Client: Which surface of the target does this antibody Fv cover?

Consultant: The target is a response regulatory domain-containing protein. The Fv covers parts of two helices and the neighbouring loops, where hydrophobic side chains lie beside several acidic ones. All structures and outcomes here are computed predictions, not measurements.

Client: Here is the target: MSQNKERPVVFVVEDGDGTRQLSCLVLESYGFTCRSAGSVEEALTLIDSDPRVDVLFSDIHFPGGLTGVDLALKTAYAPYNLPVLLTSGLAVEYVEEILPDGVAFLEKPYTPEQLLTAIRSVMAKRRVLATPGV

And the starting Fv: VH: QVQLVQSGAEVKKPGASVKVSCKASGYTFTFNFVHWVRQAPGQGLEWMGYIFVLTGKSKYAQNFQDRVTMTRDTSISTAYMELSRLRSDDTAVYYCARADVLGDGVNIVYWGQGTTVTVSS VL: DIVMSQSPSSLSASVGDRVTITCKSSQSLYYENQQKNYLAWYQQKPGKSPKLLIYWADTLQSGVPDRFSGSGSGTDFTLTISSLQPEDFATYYCQQNLKKFTFGQGTKLEIK

Backbone model:
């Protein structure tokens, strides 16, 4: 088994091309490997074909189709068991009801340092979501 | 065309419970808040709480925290509000209403027709 | 919980008048992170469900005539009808949605 020193994989899901590229550049400059998609549907396809993901980082809102909350419900519990960080401009007061249990949140706007802190916090947690809000 | 159609009028005795339904059509039900708001005769609007349909999580006004339960059944696009331990001052029209999540959005845009609940001995 | 106070409780005006209704909150409704005031205005006609007019204190809801406008920030807010029409006879509610929801007591607008 080759030694895998580092390079945790952050999968970024963001519909804006520029924002997606910037997030990846920031994450890669801090020692992460970035994978990305422009939609929830694309992200699910890519994750199913190559499951190397240590943290899923996604917007909540996308034009048409599935939301980041749908993505979190699909991926945060068995069999995927991915650490999930969602981001949005939604006021924090409403986020408790929107977020599935154990899913983390980063309110926009955020700095690169706030993003890194949030990513590291989500990775450090070992909690596995058993089932979405039954 | 967005519609919220509520169940019919109810007459109840003090101490009973009532469960009002709100059937949604014309939109994607799951990524939305459904609010419940009541209005006693000749009085103003009183917010009771909301449920986020996709997760089923809810938040209630303090006055109702121990008596109200909000639920939904996504398979039939229906939200429910149950109010227990009814009192005569619970006599009101009960509205369900949909908030659009536009940006940070919890702004109520669409309202059901209202359900009259009368509590009398 | 945040308390909302409206004034006046009622008023009478003629078609064509400019009317204003004020709303005060017990806490600031300005949310710095989003740079918005979480304040909405609703219209309710007798026997009907409420209708959203204004959100974020000053943003006009789609389909609402532009004679309606909202202003204010923090704890003090105003709804203005620039030229009153016969169909504007209604009760008006302000409502905060920063922390849960709270409606004001309502302002009944009667047209002479």
């Amino acid at each position: 088994m080759s030694q895998n020193k580092e390079r945790p994989v952050v999968f970024v899901v963001e519909d804006g091309d520029g924002t997606r590229q910037l997030s990846c550049l920031v994450l890669e400059s801090y020692g992460f490997t970035c994978r990305s998609a422009g939609s929830v549907e694309e992200a699910l396809t890519l994750i199913d074909s190559d499951p190397r993901v240590d943290v899923l980082f996604s917007d909540i809102h996308f034009p048409g189709g599935l939301t980041g909350v749908d993505l979190a419900l699909k991926t945060a519990y068995a069999p995927y068991n991915l650490p999930v960080l969602l981001t949005s401009g939604l006021a924090v007061e409403y986020v408790e009801e929107i977020l599935p249990d154990g899913v983390a949140f980063l309110e926009k706007p955020y700095t690169p340092e706030q993003l890194l802190t949030a990513i590291r916090s989500v990775m450090a947690k070992r909690r596995v979501l058993a089932t979405p809000g039954v | 065309q967005v519609q919220l159609v509520q169940s019919g009028a109810e007459v109840k005795k003090p101490g009973a419970s009532v469960k009002v339904s709100c059937k949604a059509s014309g939109y994607t039900f799951t990524f939305n808040f459904v609010h419940w708001v009541r209005q006693a005769p000749g009085q103003g609007l009183e917010w009771m709480g909301y449920i986020f349909v996709l997760t089923g999580k809810s938040k209630y006004a303090q006055n109702f925290q121990d008596r109200v339960t909000m639920t939904r059944d996504t398979s039939i696009s229906t939200a429910y509000m149950e109010l227990s331990r009814l009192r005569s001052d619970d006599t009101a029209v009960y509205y369900c209403a949909r908030a659009d999540v536009l940006g940070d959005g919890v702004n109520i845009v669409y309202w059901g027709q209202g359900t009259t609940v009368t509590v009398s001995s | 919980d945040i308390v909302m106070s409206q004034s006046p409780s009622s008023l009478s005006a003629s078609v064509g008048d400019r009317v204003t209704i004020t709303c005060k909150s017990s806490q600031s409704l300005y949310y710095e992170n989003q740079q918005k005031n979480y304040l909405a205005w609703y219209q309710q006609k007798p026997g009907k469900s409420p209708k959203l007019l204004i959100y974020w204190a000053d943003t006009l809801q789609s389909g609402v005539p532009d004679r309606f406008s909202g202003s204010g920030s923090g704890t003090d807010f105003t709804l203005t009808i620039s030229s009153l029409q016969p169909e504007d006879f209604a009760t008006y509610y302000c409502q905060q949605n920063l922390k849960k929801f709270t409606f004001g007591q309502g302002t009944k607008l009667e047209i002479k």

Consultant: Numbering runs sequentially along each chain. Binder residues are marked heavy or light; all others belong to the target. Each variant is compared with the incumbent, the best design so far.

Client: Light Gln34 lies against Gly89 and hydrogen-bonds to Glu107 and the backbones of Gly89 and Lys108. Any binding penalty from light Q34N?

Consultant: None is predicted, and no bonus either, so the incumbent stays. The shorter asparagine only grazes Gly89. A new hydrogen bond from the heavy Gly103 backbone to His61 may offset the losses.

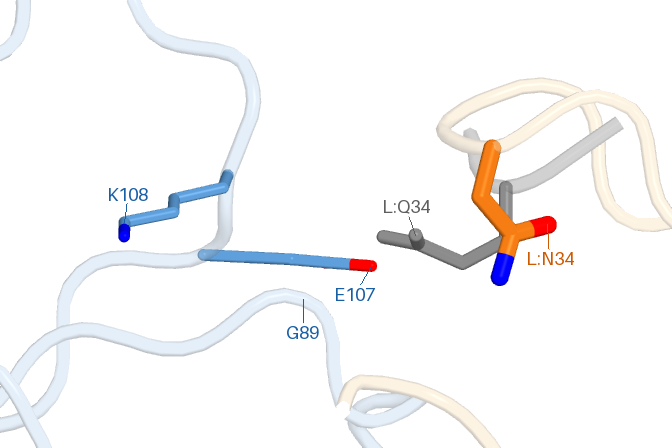
Light Q34N near Gly89, Glu107 and Lys108, with the old side chain gray, the new one orange and target residues blue. Each close-up shows one of several predicted models, with close polar atoms joined by dashes; only those that persist from model to model count as bonds in the text.

Client: Heavy Tyr50 rests against Tyr94 and Glu97, hydrogen-bonding to the latter. Does heavy Y50H make the binder less effective?

Consultant: No, more effective in the prediction, and it becomes the incumbent. Histidine keeps only the packing against Glu97. Heavy Phe33 shifts from Tyr94 to Glu97, while light Tyr38 picks up Tyr94. These exchanges don't clearly explain the gain.

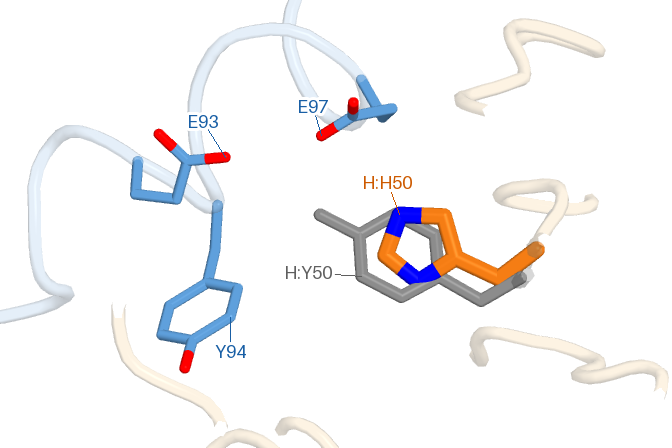
Heavy Y50H beside Glu93, Tyr94 and Glu97.

Client: Heavy Lys57 touches Glu97 and Pro100, hydrogen-bonds to the Leu99 backbone and forms a salt bridge with Asp101. What would you expect from heavy K57S?

Consultant: Expect much weaker binding. The variant has no reliably modelled placement on the target. Serine probably lacks the reach and charge to serve this acidic edge.

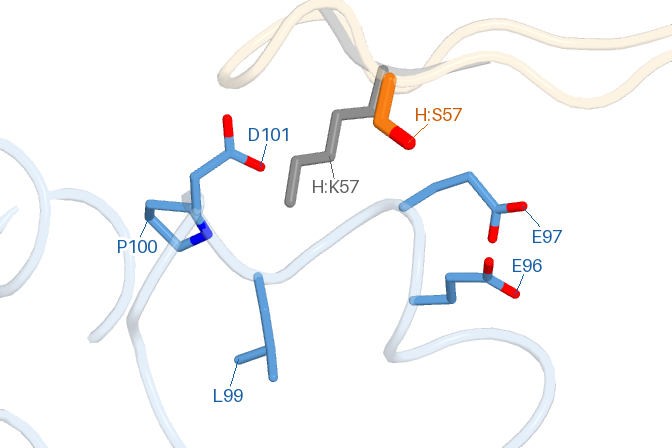
Heavy K57S, overlaid on the earlier pose, near Glu97, Leu99 and Asp101.

Client: Heavy Phe33 sits against Glu97 and Ile98. If the incumbent acquires heavy F33R, which way does binding move?

Consultant: Sharply downward, by prediction, with no trustworthy arrangement of the complex. Despite the nearby acid, a charged group probably suits the spot beside Ile98 poorly.

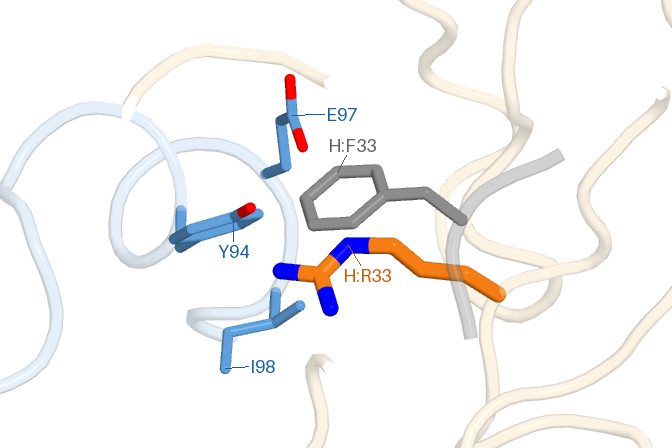
Heavy F33R with Tyr94, Glu97 and Ile98.

Client: Heavy Leu54 contacts Val69 and Leu73; light Tyr38 contacts Ala91 and Tyr94. Any penalty from heavy L54V/light Y38R?

Consultant: Yes, a large predicted penalty. Valine only brushes Val69 and Leu73, and arginine hardly reaches Ala91. Light Gln34 loses its bonds to Glu107 and Lys108, although heavy His50 gains Tyr94 packing and a bond to Glu97. Thinner hydrophobic packing is a plausible cause, but neither mutation can be blamed alone.

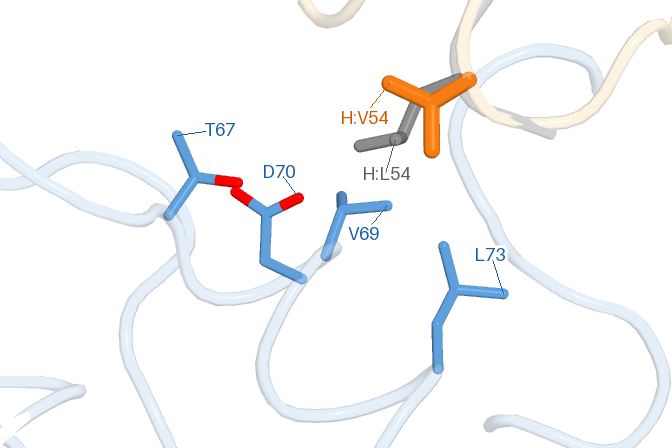
Heavy L54V near Val69, Asp70 and Leu73.

Client: Heavy Phe29 makes no lasting target contact, while heavy Phe52 leans on Glu97 and Ile98. Does heavy F29S/F52M render the binder less effective?

Consultant: No, it is predicted to bind better, and both mutations carry forward. Heavy Ser29 stays off the target, methionine keeps both partners, and heavy Thr55 gains contact with Ile98. Flexible methionine may fit more comfortably, or serine may adjust its loop; their contributions can't be separated.

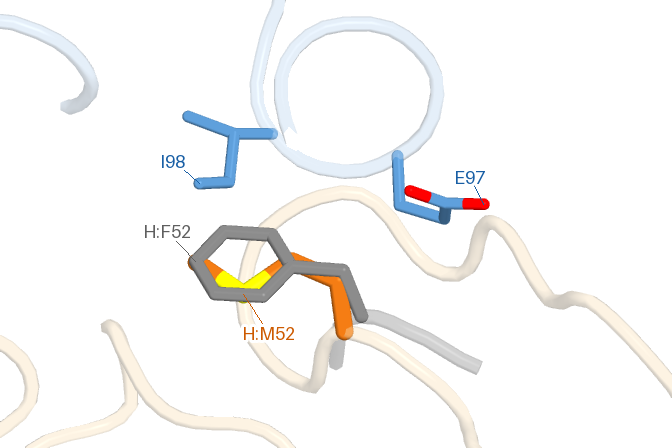
Heavy F52M beside Glu97 and Ile98.

Client: Heavy Asp104 only skims Gly89 and Leu90. What should I expect from heavy D104P?

Consultant: Expect far weaker binding. Proline makes no persistent target contact. So small a contact loss hardly explains the drop; the rigid ring may distort CDR-H3.

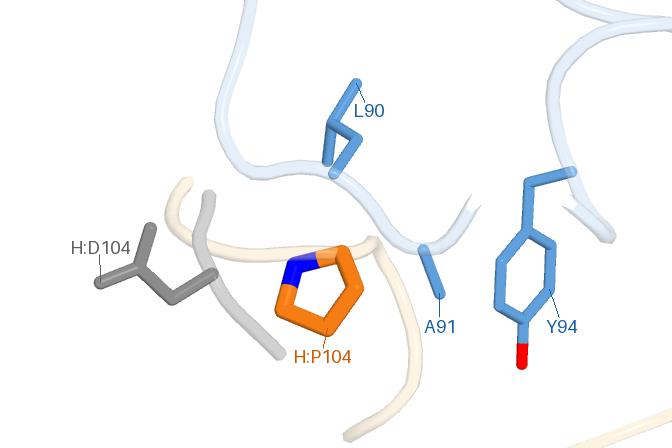
Heavy D104P near Leu90, Ala91 and Tyr94, with the old binder overlaid on the new pose.

Client: Heavy Lys57 still engages Glu97, Leu99 and Asp101, and light Gln34 bonds to the Gly89 and Lys108 backbones. Where would binding go with heavy K57Y/light Q34H?

Consultant: Steeply downward, the prediction says, leaving no dependable complex to inspect. Losing lysine's salt bridge would fit the serine result too, though the light mutation may contribute.

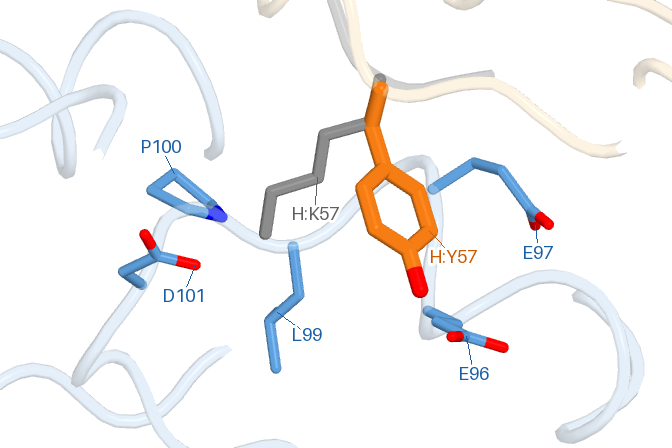
Heavy K57Y, overlaid on the earlier pose, near Glu97, Leu99 and Asp101.

Client: Heavy Gly105 has only a glancing contact with Leu90. Any binding penalty from heavy G105D?

Consultant: None; it's a predicted bonus, and this becomes the incumbent. The new aspartate has no stable target contact itself. However, heavy Asp104 gains hydrogen bonds to His61 and the Leu90 backbone, and heavy His50 gains one to Glu97. Replacing flexible glycine may settle the loop so that its neighbour can engage.

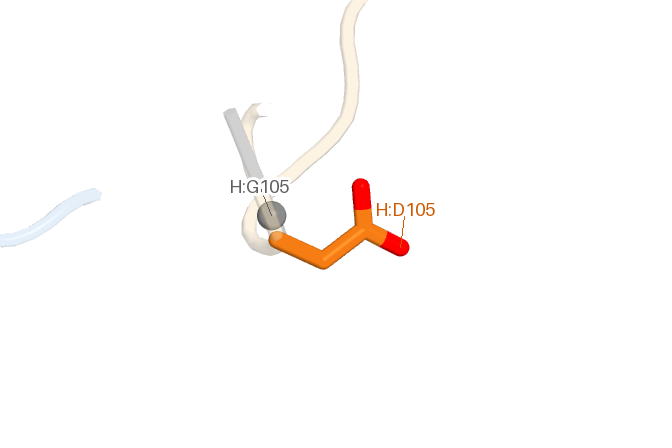
Heavy G105D, with no target residue close enough to draw.

Client: Heavy Phe33 now meets Tyr94, Glu97 and Ile98. Does heavy F33V make the binder less effective?

Consultant: Yes, far less effective as modelled, and its position on the target becomes uncertain. Valine is hydrophobic but probably too small to replace the ring.

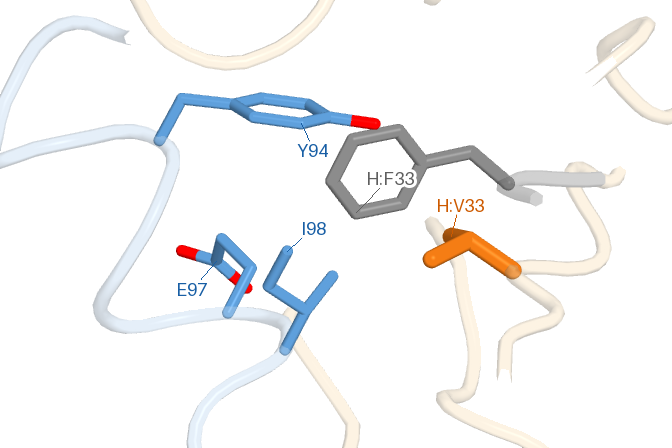
Heavy F33V with Tyr94, Glu97 and Ile98.

Client: Heavy Phe31 nestles among Ile60, His61, Thr67, Val69 and Ile98. What would you expect from heavy F31Y?

Consultant: Expect weaker binding. Tyrosine keeps only Ile60 and Thr67. Hydrogen bonds from heavy His50 to Glu97, heavy Asp104 to His61 and light Gln34 to Glu107 disappear, although heavy Val101 reaches Leu90 and light Asn97 adds a bond to Tyr94. This largely nonpolar pocket may accommodate the hydroxyl poorly.

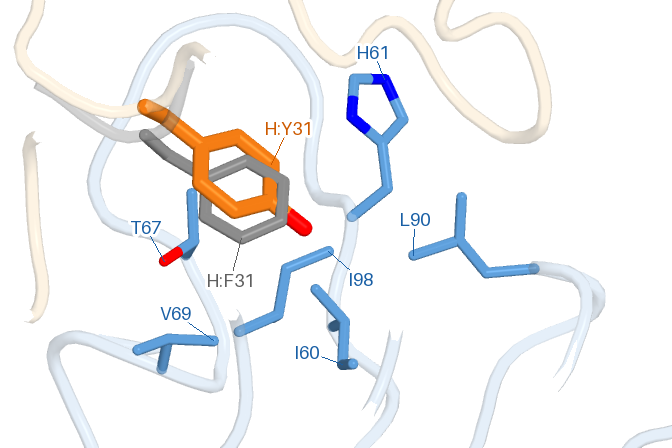
Heavy F31Y among Ile60, His61, Thr67, Val69 and Ile98.

Client: Heavy Thr55 hydrogen-bonds to the Glu97 backbone. If the incumbent takes heavy T55V, which way does binding move?

Consultant: Far downward, according to the prediction. Valine merely grazes Val69, Glu97, Ile98 and Leu99, while heavy Gly103 and heavy Asp104 gain bonds to His61 and Gly89, respectively. Since valine resembles threonine in shape, the missing hydroxyl is the likely cause.

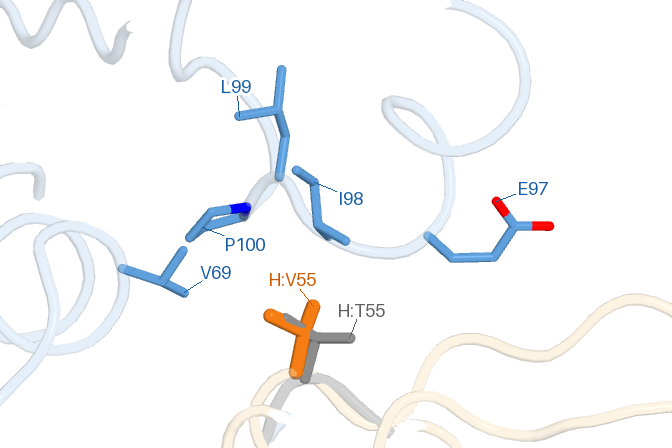
Heavy T55V near Val69, Glu97, Ile98 and Leu99.

Client: Heavy Phe31 occupies the pocket around Ile60, and heavy Leu54 covers Val69 and Leu73. Any penalty from heavy F31Y/L54K?

Consultant: Yes, a computed penalty. Tyrosine lets go of His61 and Ile98; lysine keeps Leu73 and trades Val69 for a salt bridge with Asp70. Heavy Val101 and light Tyr38 add packing, but heavy His50 and heavy Asp104 lose hydrogen bonds. The salt bridge apparently cannot rescue the tyrosine, and lysine's own effect remains unclear.

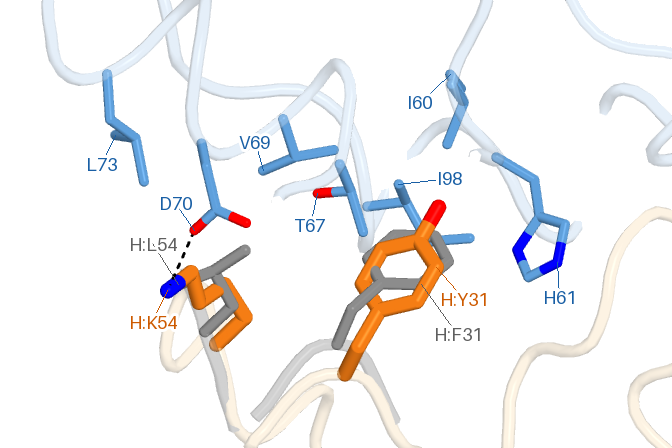
Heavy F31Y/L54K near Ile60, Thr67, Val69, Asp70 and Leu73.

Client: With heavy Phe33 against Tyr94, Glu97 and Ile98, does heavy F33R render this incumbent less effective?

Consultant: Yes, much less effective by prediction, again without a credible placement. Together with the valine result, this suggests a need for a large, uncharged side chain.

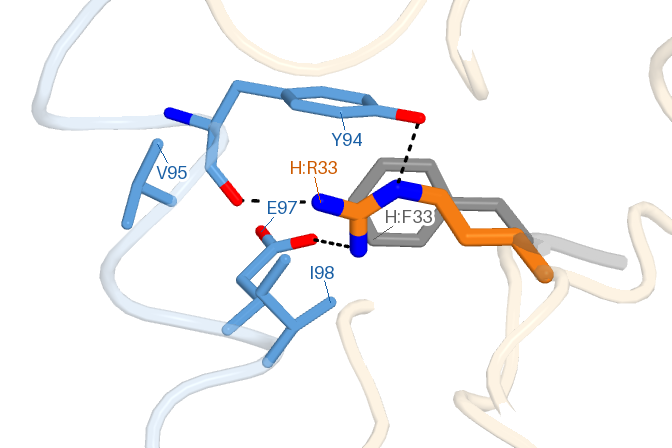
Heavy F33R near Tyr94, Val95, Glu97 and Ile98.

Client: Light Asn33 touches and hydrogen-bonds to Glu107, and the light Asn97 backbone bonds to Tyr94. What would you expect from light N33Y/N97F?

Consultant: Expect weaker binding. Phenylalanine preserves the backbone bond, while tyrosine leaves Glu107 for Gly89, Lys108 and Pro109. Heavy Val101, heavy Gly103 and light Tyr31 gain contacts, but heavy Phe31 loses His61, and heavy Asp104 loses its bonds to His61 and Leu90. The lost polar contacts may outweigh the added packing, though neither mutation is isolated.

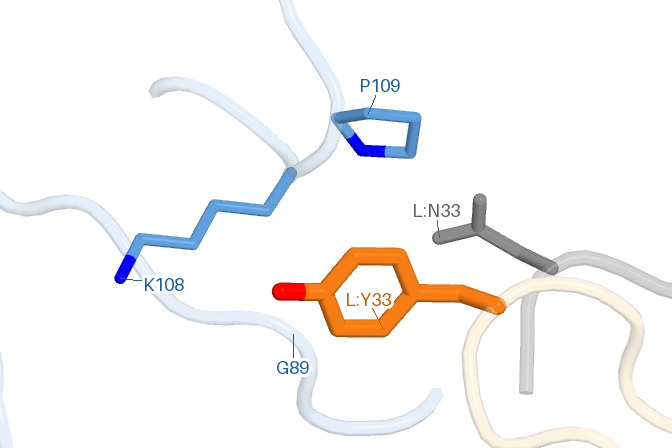
Light N33Y near Gly89, Lys108 and Pro109, with the old binder overlaid on the new pose.

Client: Which design comes out best overall?

Consultant: The one carrying heavy F29S/Y50H/F52M/G105D, with the light chain unchanged. It is predicted to bind far better than the start, with a confidently modelled interface.

Its sequence is: VH: QVQLVQSGAEVKKPGASVKVSCKASGYTSTFNFVHWVRQAPGQGLEWMGHIMVLTGKSKYAQNFQDRVTMTRDTSISTAYMELSRLRSDDTAVYYCARADVLGDDVNIVYWGQGTTVTVSS VL: DIVMSQSPSSLSASVGDRVTITCKSSQSLYYENQQKNYLAWYQQKPGKSPKLLIYWADTLQSGVPDRFSGSGSGTDFTLTISSLQPEDFATYYCQQNLKKFTFGQGTKLEIK

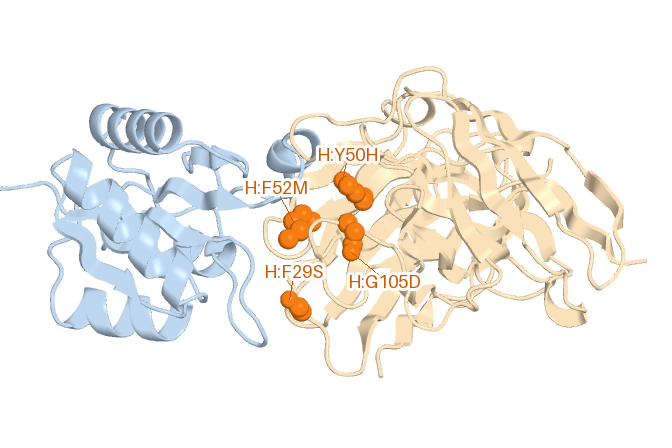
The final complex, with the target pale blue, the binder pale orange and side chains that differ from the start as orange spheres.

Client: So what does this target want from a binder?

Consultant: The predictions favor a hydrophobic centre: heavy Phe31 by Ile60 and Val69, heavy Phe33 and heavy Met52 over Ile98, and probably heavy Leu54 on Val69 and Leu73. Around it, they favor polar partners: heavy His50 for Glu97, the heavy Thr55 hydroxyl for that residue's backbone, and long, positive heavy Lys57 for Asp101. Heavy Asp104 bonds to His61, Ser88 and Leu90, apparently helped by heavy Asp105. Light Tyr31, Asn33 and Gln34 supply hydrogen bonds to Glu107, though light position 34 tolerates asparagine.

They disfavor tyrosine at heavy 31, arginine or valine at heavy 33, proline at heavy 104, and removing the hydroxyl at heavy 55 or the lysine at heavy 57.